User: The target is RNA 2',3'-cyclic phosphodiesterase from Pseudomonas.

Target sequence: MNSPHLRLFFALPCPPQLAAQIATWRESLGIEGQPVMPADLHVTLAFLGQQPLDKLPLLERMAAGLQIARFHLQLDQLQQWHSGLLVLTPSQPPEALLHLQRELQRHLLAAGLPVDARPFRPHLTLLRRGHTSVVPAEPCFAWTAEEWGLLASEPRSVSSRYRLLQAWPLLRHSDS

Starting minibinder: MFLFLSEEEFEEFFDEAWKFLEERGSDDIDDPEEYVSEFVEKDVKNKKNYSDDELKQLERQLYISLMQYLL

Backbone model:
């Protein structure tokens, strides 16, 4: 019998080559904790919680309708947040990223789906359960975001593992 | 946006929920749903005369907001 629900979120996946570079750099910091697997590195746009499978067509149609320009994202700040989260953040979030998230949130809310009402704080989680008294360094990890996606996360009984269900392109000028 | 809370009130509960999660340890950091339910029951229920529906809405919203950060 198939599970009727998936734990869903929208995100920007980190490109595999950059994810490997981030992971190598992270290991050089020597901070204990639970590292996010390189294949799981991403920037979360919206967490939806458990959703029935019959919501997938709505979410896919909604995402396909958003026309957002590509942007250059630079993760240049290392921060320690609550609960031992060690994250990378952009000091200058691209306007197109903020626009993508605002449009996504607006449509999710209109469809009666859960949204975080707090201001969007784009970040890439490096480690969970990390503890350090010093946050060194000026990281500089950047890419041109060319797509965004809908992902499902694994049950809690194993390490979090994300599966890309579908991706949508971000638009280049010449593709208009 | 919460219909029965100001942004400031929600932010205060959100910060308290993070502290609650930190004090309870790391075992469920990847999915704090039970900790959020416990926080609302123990630390929010007695602060004001909230209805059961309001407490459920807050619990759901805190969970969504925490997971936005934890993913």
């Amino acid at each position: 019998m198939n599970s009727p629900h998936l734990r869903l979120f929208f995100a920007l996946p980190c490109p595999p080559q950059l994810a490997a570079q981030i992971a190598t750099w992270r290991e050089s910091l020597g901070i204990e904790g639970q590292p996010v697997m390189p294949a799981d590195l991403h920037v979360t746009l919206a967490f939806l919680g458990q959703q029935p499978l019959d919501k997938l067509p709505l979410l896919e149609r909604m995402a396909a309708g958003l026309q957002i320009a590509r942007f250059h994202l630079q993760l240049d700040q290392l921060q320690q947040w609550h609960s031992g989260l060690l994250v990378l953040t952009p000091s200058q979030p691209p306007e197109a990223l903020l626009h993508l998230q605002r449009e996504l949130q607006r449509h999710l809310l209109a469809a009666g789906l859960p949204v975080d009402a707090r201001p969007f704080r784009p970040h890439l989680t490096l480690l969970r359960r990390g503890h350090t008294s010093v946050v060194p360094a000026e990281p500089c990890f950047a890419w041109t975001a060319e797509e965004w996606g809908l992902l499902a996360s694994e049950p809690r009984s194993v390490s979090s593992r994300y599966r890309l269900l579908q991706a949508w392109p971000l638009l280049r000028h010449s593709d208009s | 946006m919460f219909l029965f809370l100001s942004e400031e009130e929600f932010e205060e509960f959100f910060d308290e929920a993070w502290k609650f999660l930190e004090e309870r340890g790391s075992d469920d950091i990847d999915d704090p749903e039970e900790y959020v339910s416990e926080f609302v029951e123990k630390d929010v229920k007695n602060k004001k005369n909230y209805s059961d529906d309001e407490l459920k809405q807050l619990e759901r919203q805190l969970y969504i907001s925490l997971m936005q950060y934890l993913l």

Advisor: Every structure and binding outcome here is a computational prediction, not an assay result.

User: What does Y63W do in the binder's third helix?

Advisor: Predicted binding stays about the same. Y63 rests against the target's F47, and the larger tryptophan keeps that contact while also reaching G49. Either ring seems to serve, so the starting design remains the current lead.

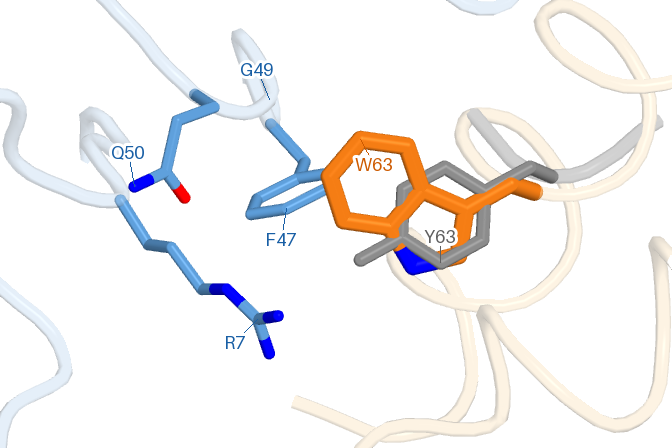
Y63W near the target's F47 and G49, with the old side chain gray, the new one orange and target residues blue. These views use one predicted model apiece and draw its polar contacts as dashes; only those that persist from model to model count as bonds in the text.

User: What about F10L, in the first helix?

Advisor: It is expected to make little difference and is not kept. Leucine lies against the target's R118 as phenylalanine does, suggesting that this contact needs no aromatic ring.

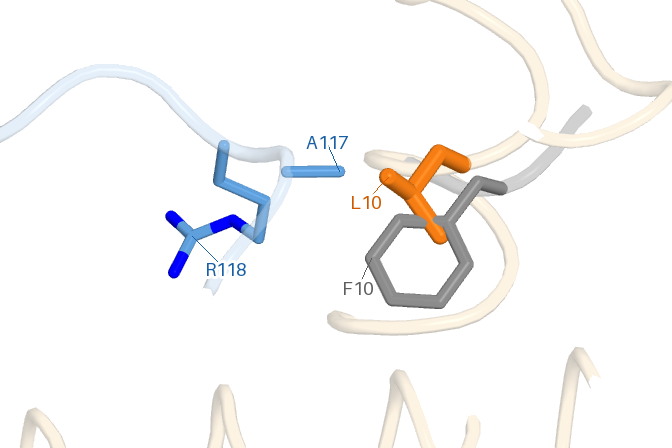
F10L with the target's A117 and R118.

User: And I29A, in a binder loop?

Advisor: This candidate is predicted to bind about as well, so I29 stays. Isoleucine touches the target's S83, whereas alanine meets R129. The binder's backbone hydrogen bond to R129 moves from D27 to G25, and its L71 loses one to the target's T125. The loop appears able to rearrange around a smaller residue.

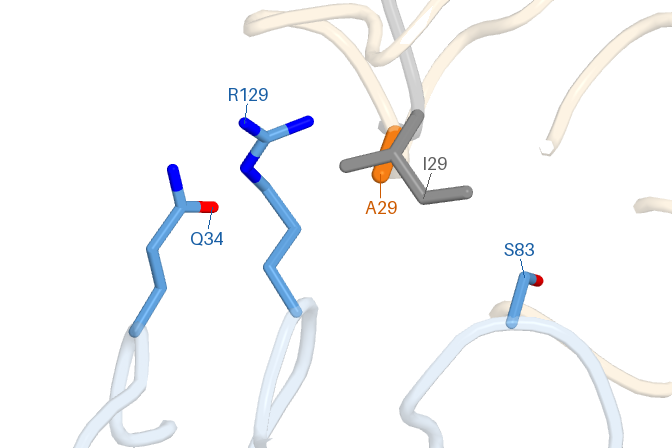
I29A with the target's Q34, S83 and R129.

User: How does Y69D fare, near the end of the third helix?

Advisor: It is predicted to bind more tightly and becomes the current lead. Tyrosine sits against the target's W81 and R118 and hydrogen-bonds to R118 and R121. Aspartate still touches W81 but forms salt bridges with both arginines. It also adds a hydrogen bond to the target's H82, and its backbone now bonds to T125 as well as H123.

A carboxylate suits this positively charged pocket, which probably outweighs both the nearby negative charge of the target's D116 and losses elsewhere, including the binder's E11 salt bridge to R118.

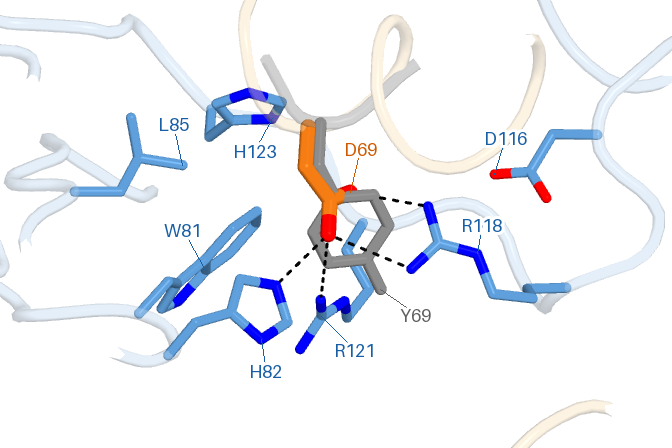
Y69D among the target's W81, H82, D116, R118, R121 and H123.

User: With D69 in place, what does the loop replacement D30E do?

Advisor: No real change in binding is predicted, and D30 stays. Aspartate touches the target's R128 and forms a salt bridge with R161. The longer glutamate pairs with both, and its backbone bonds to the target's R7. The contacts do not explain why these additions bring no benefit.

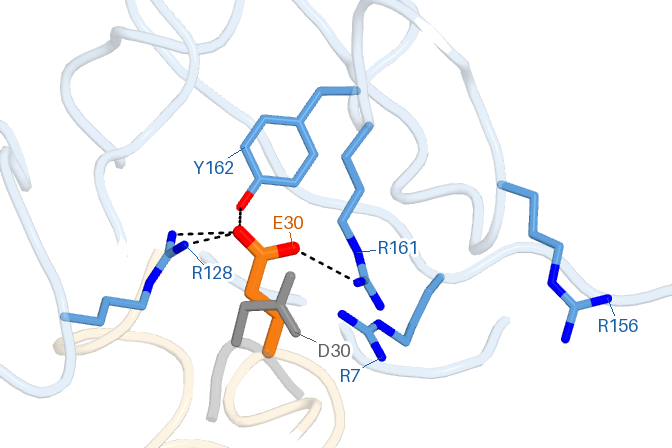
D30E with the target's R7, R128 and R161.

User: What happens with F2Y, at the binder's N-terminus?

Advisor: The expected effect is negligible, so it is set aside. Phenylalanine leans on the target's A117 and R118, while tyrosine only grazes L109 and V115. Those original contacts may contribute little.

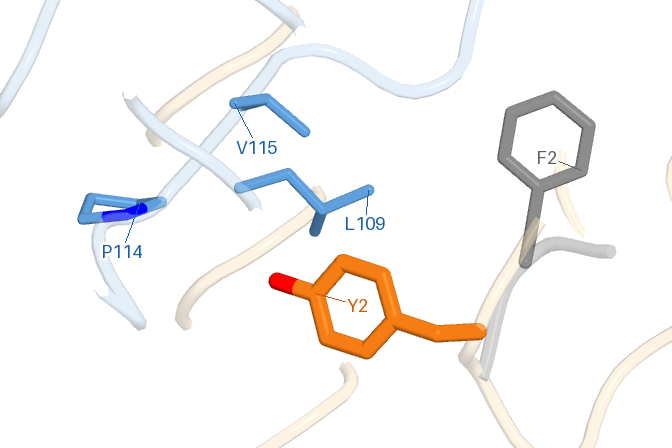
F2Y near the target's L109, P114 and V115, with the old binder laid onto the new pose.

User: And D31L, in the loop after the first helix?

Advisor: This replacement is expected to help, and it joins Y69D in the current lead. Aspartate forms a salt bridge with the target's R7, whereas leucine makes no lasting target contact, so its own contacts cannot explain the gain.

Its neighbours shift, however. The binder's I29 leaves the target's R129 and bonds to R7 through its backbone, while the binder's G25 and D27 engage R129. Removing a charge from this acidic loop may let it settle more favorably.

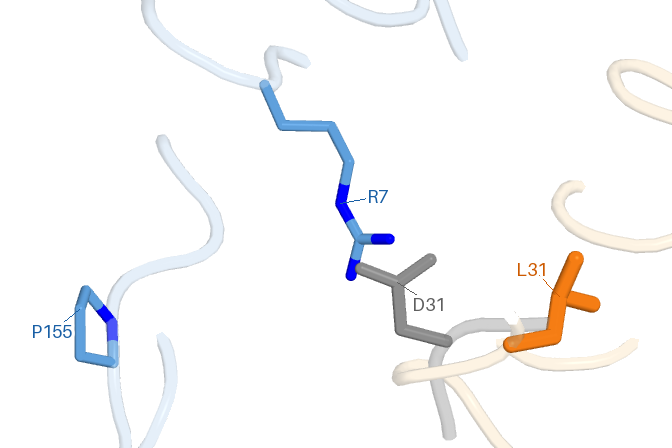
D31L with the target's R7 and P155.

User: What does Q68N do in the third helix?

Advisor: Predicted binding holds about level, and Q68 is retained. Glutamine hydrogen-bonds to the backbone of the target's L45 and F47, along a strand. The shorter asparagine keeps the F47 bond and still touches the target's D116, so the L45 bond looks dispensable.

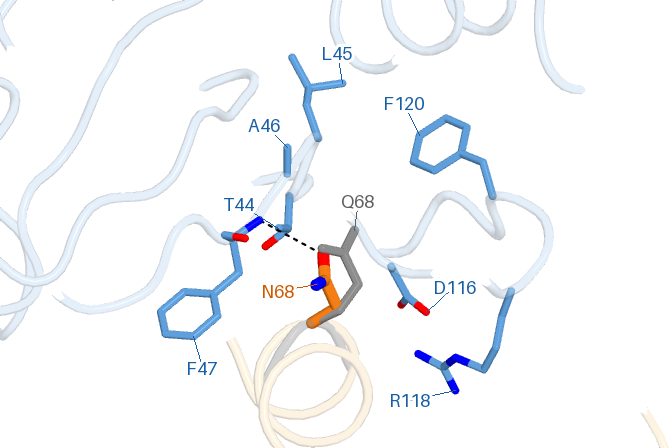
Q68N with the target's L45, F47 and D116.

User: How about E11Q, in the first helix?

Advisor: It is expected neither to help nor to hurt appreciably, and is dropped. E11 has no steady target contact in the current lead, and glutamine makes none either, so there is no interface salt bridge to lose.

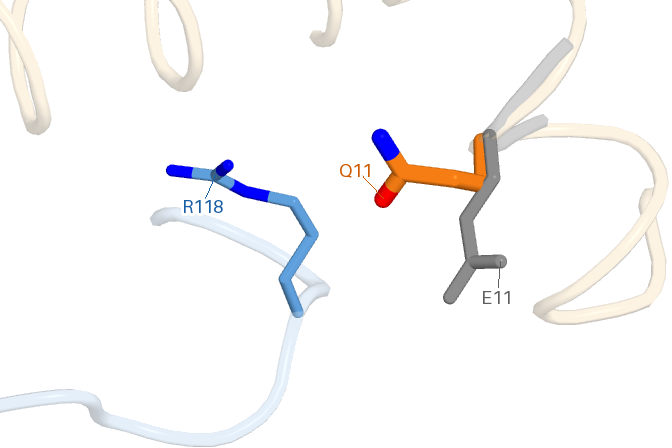
E11Q with the target's R118.

User: What comes of R60Q, in the third helix?

Advisor: The candidate is predicted to bind much like the current lead, which stands. Arginine lies against the target's P114, and glutamine only brushes it. Neither the charge nor that contact appears important.

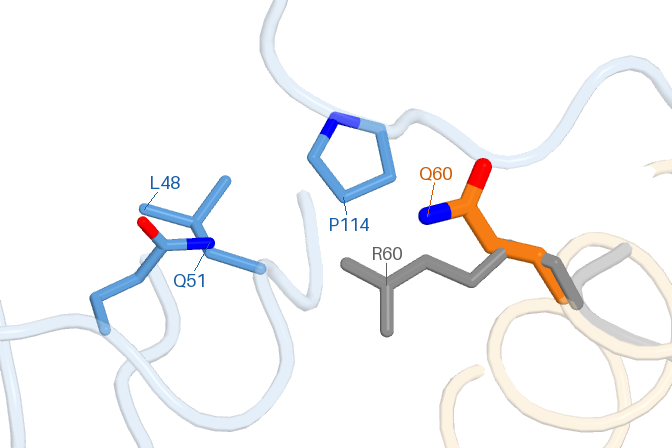
R60Q with the target's L48, Q51 and P114.

User: And Q61N, next door?

Advisor: Binding is predicted to be essentially unchanged, so Q61 stays. Glutamine hydrogen-bonds to the backbone of the target's V115 and A117 and touches D116. Asparagine, a carbon shorter, loses all steady contact. Exposed hydrogen bonds may be worth little when water can replace them.

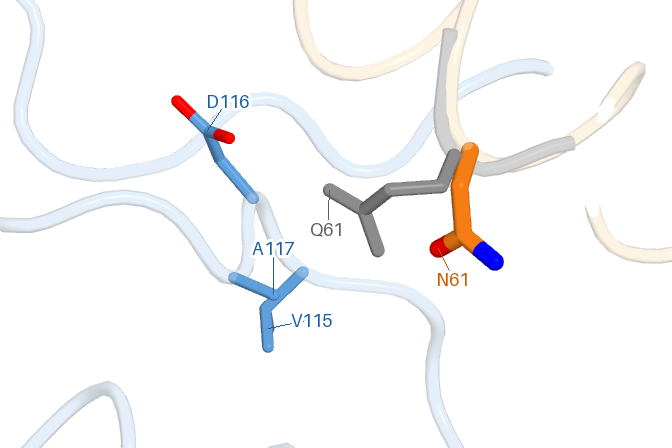
Q61N with the target's V115, D116 and A117.

User: What does D28S do in the acidic loop?

Advisor: The prediction hardly moves, and the replacement is not adopted. Aspartate only skims the target's Q34, R128 and R129, and serine skims the first two. Evidently, removing a charge from this loop is not always enough to improve predicted binding.

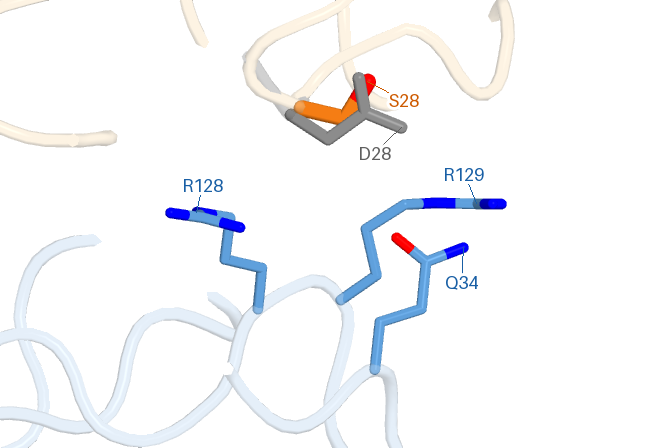
D28S with the target's Q34, R128 and R129.

User: How does E22Q fare, in the first helix?

Advisor: Its expected effect is neutral, leaving the current lead in place. Glutamate and glutamine both hydrogen-bond to the target's S83, and a serine partner does not require a charge.

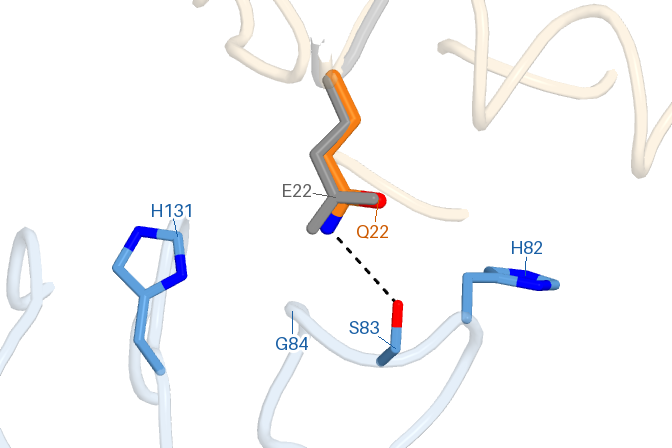
E22Q with the target's H82, S83, G84 and H131.

User: What about L71I, at the binder's C-terminus?

Advisor: Predicted binding is comparable, and L71 stays. Both side chains nestle against the target's F9, F47 and Y162, with backbone bonds to H42 and R128. Isoleucine adds a contact with T44 and a backbone bond to Y162, while the binder's D69 loses its bond to the target's T125. This aromatic pocket seems to accept either hydrophobic shape.

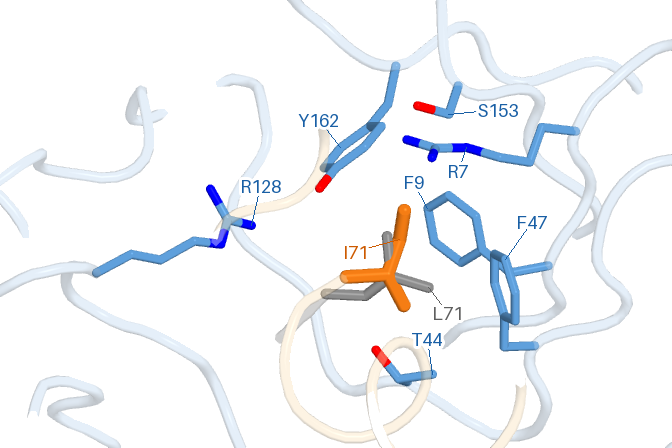
L71I with the target's F9, T44, F47, R128 and Y162.

User: What does F2Y do now that L31 is present?

Advisor: Again no meaningful change is predicted, and F2 stays. The ring trades the target's A117 for L109, suggesting that this end of the binder has no strongly preferred resting place.

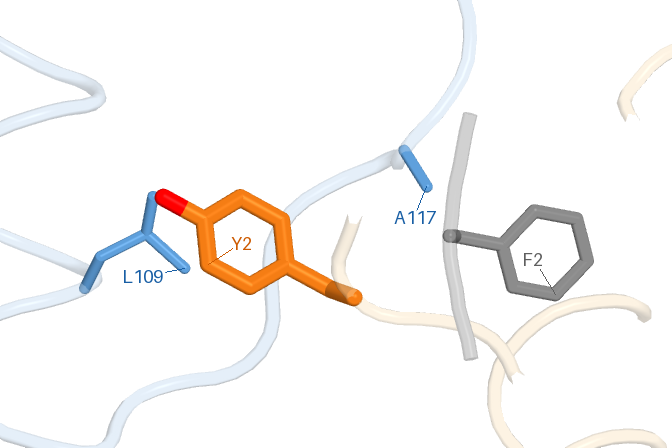
F2Y with the target's L109 and A117.

User: And Q68I, in the third helix?

Advisor: It is predicted to bind about as tightly as the current lead and is not carried forward. Isoleucine cannot make glutamine's hydrogen bonds to the target's L45 and F47. Instead it presses against F47, keeps touching D116 and bonds to H123 through its backbone. Together with Q68N, this suggests that polar and nonpolar contacts can substitute for each other here.

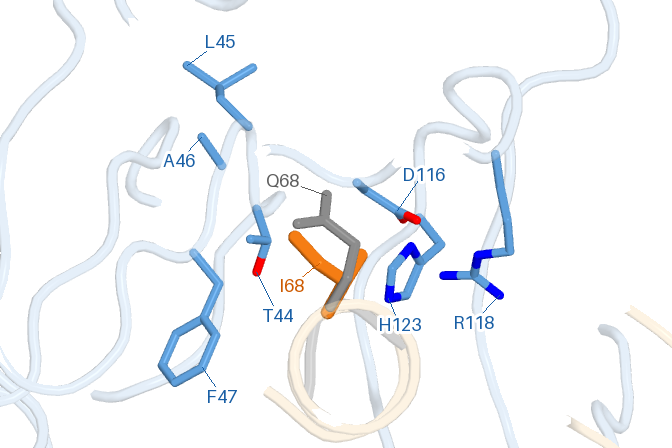
Q68I with the target's L45, F47, D116 and H123.

User: Which design is best overall?

Advisor: The one carrying Y69D and D31L. It is predicted to bind far more tightly than the starting design, and its interface is modelled with confidence.

Its sequence is: MFLFLSEEEFEEFFDEAWKFLEERGSDDIDLPEEYVSEFVEKDVKNKKNYSDDELKQLERQLYISLMQDLL

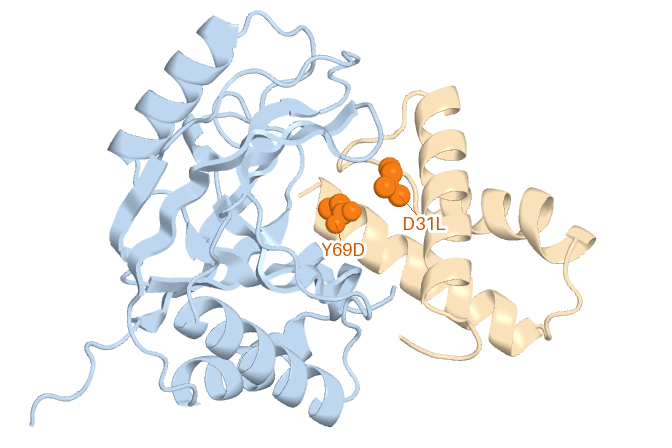
The final complex, with the target pale blue, the binder pale orange and the side chains that differ from the start as orange spheres.

User: What does this target want from a binder?

Advisor: The predictions favor an interface carried by the binder's third helix and tail. At binder position 69 they favor a small acidic side chain facing the target's R118 and R121. Hydrophobic residues at binder positions 63, 64 and 67 cover the target's F47, and leucine or isoleucine at 71 fills the pocket by the target's F9 and Y162. Position 68 accepts an amide or isoleucine.

In support, the binder's S65 hydrogen-bonds to the target's D116 and R118, and the binder's F14 and W18 rest against the target's H82. These three, like positions 64 and 67, are never varied, so their importance is inferred from contacts alone.

In the binder's loop, the predictions favor leucine over aspartate at 31, with D27 and D30 pairing with the target's R129 and R161. They argue against keeping tyrosine at 69, and against assuming that every arginine needs an acidic partner: an added salt bridge at 30 brings no predicted gain, while giving one up at 31 accompanies tighter predicted binding.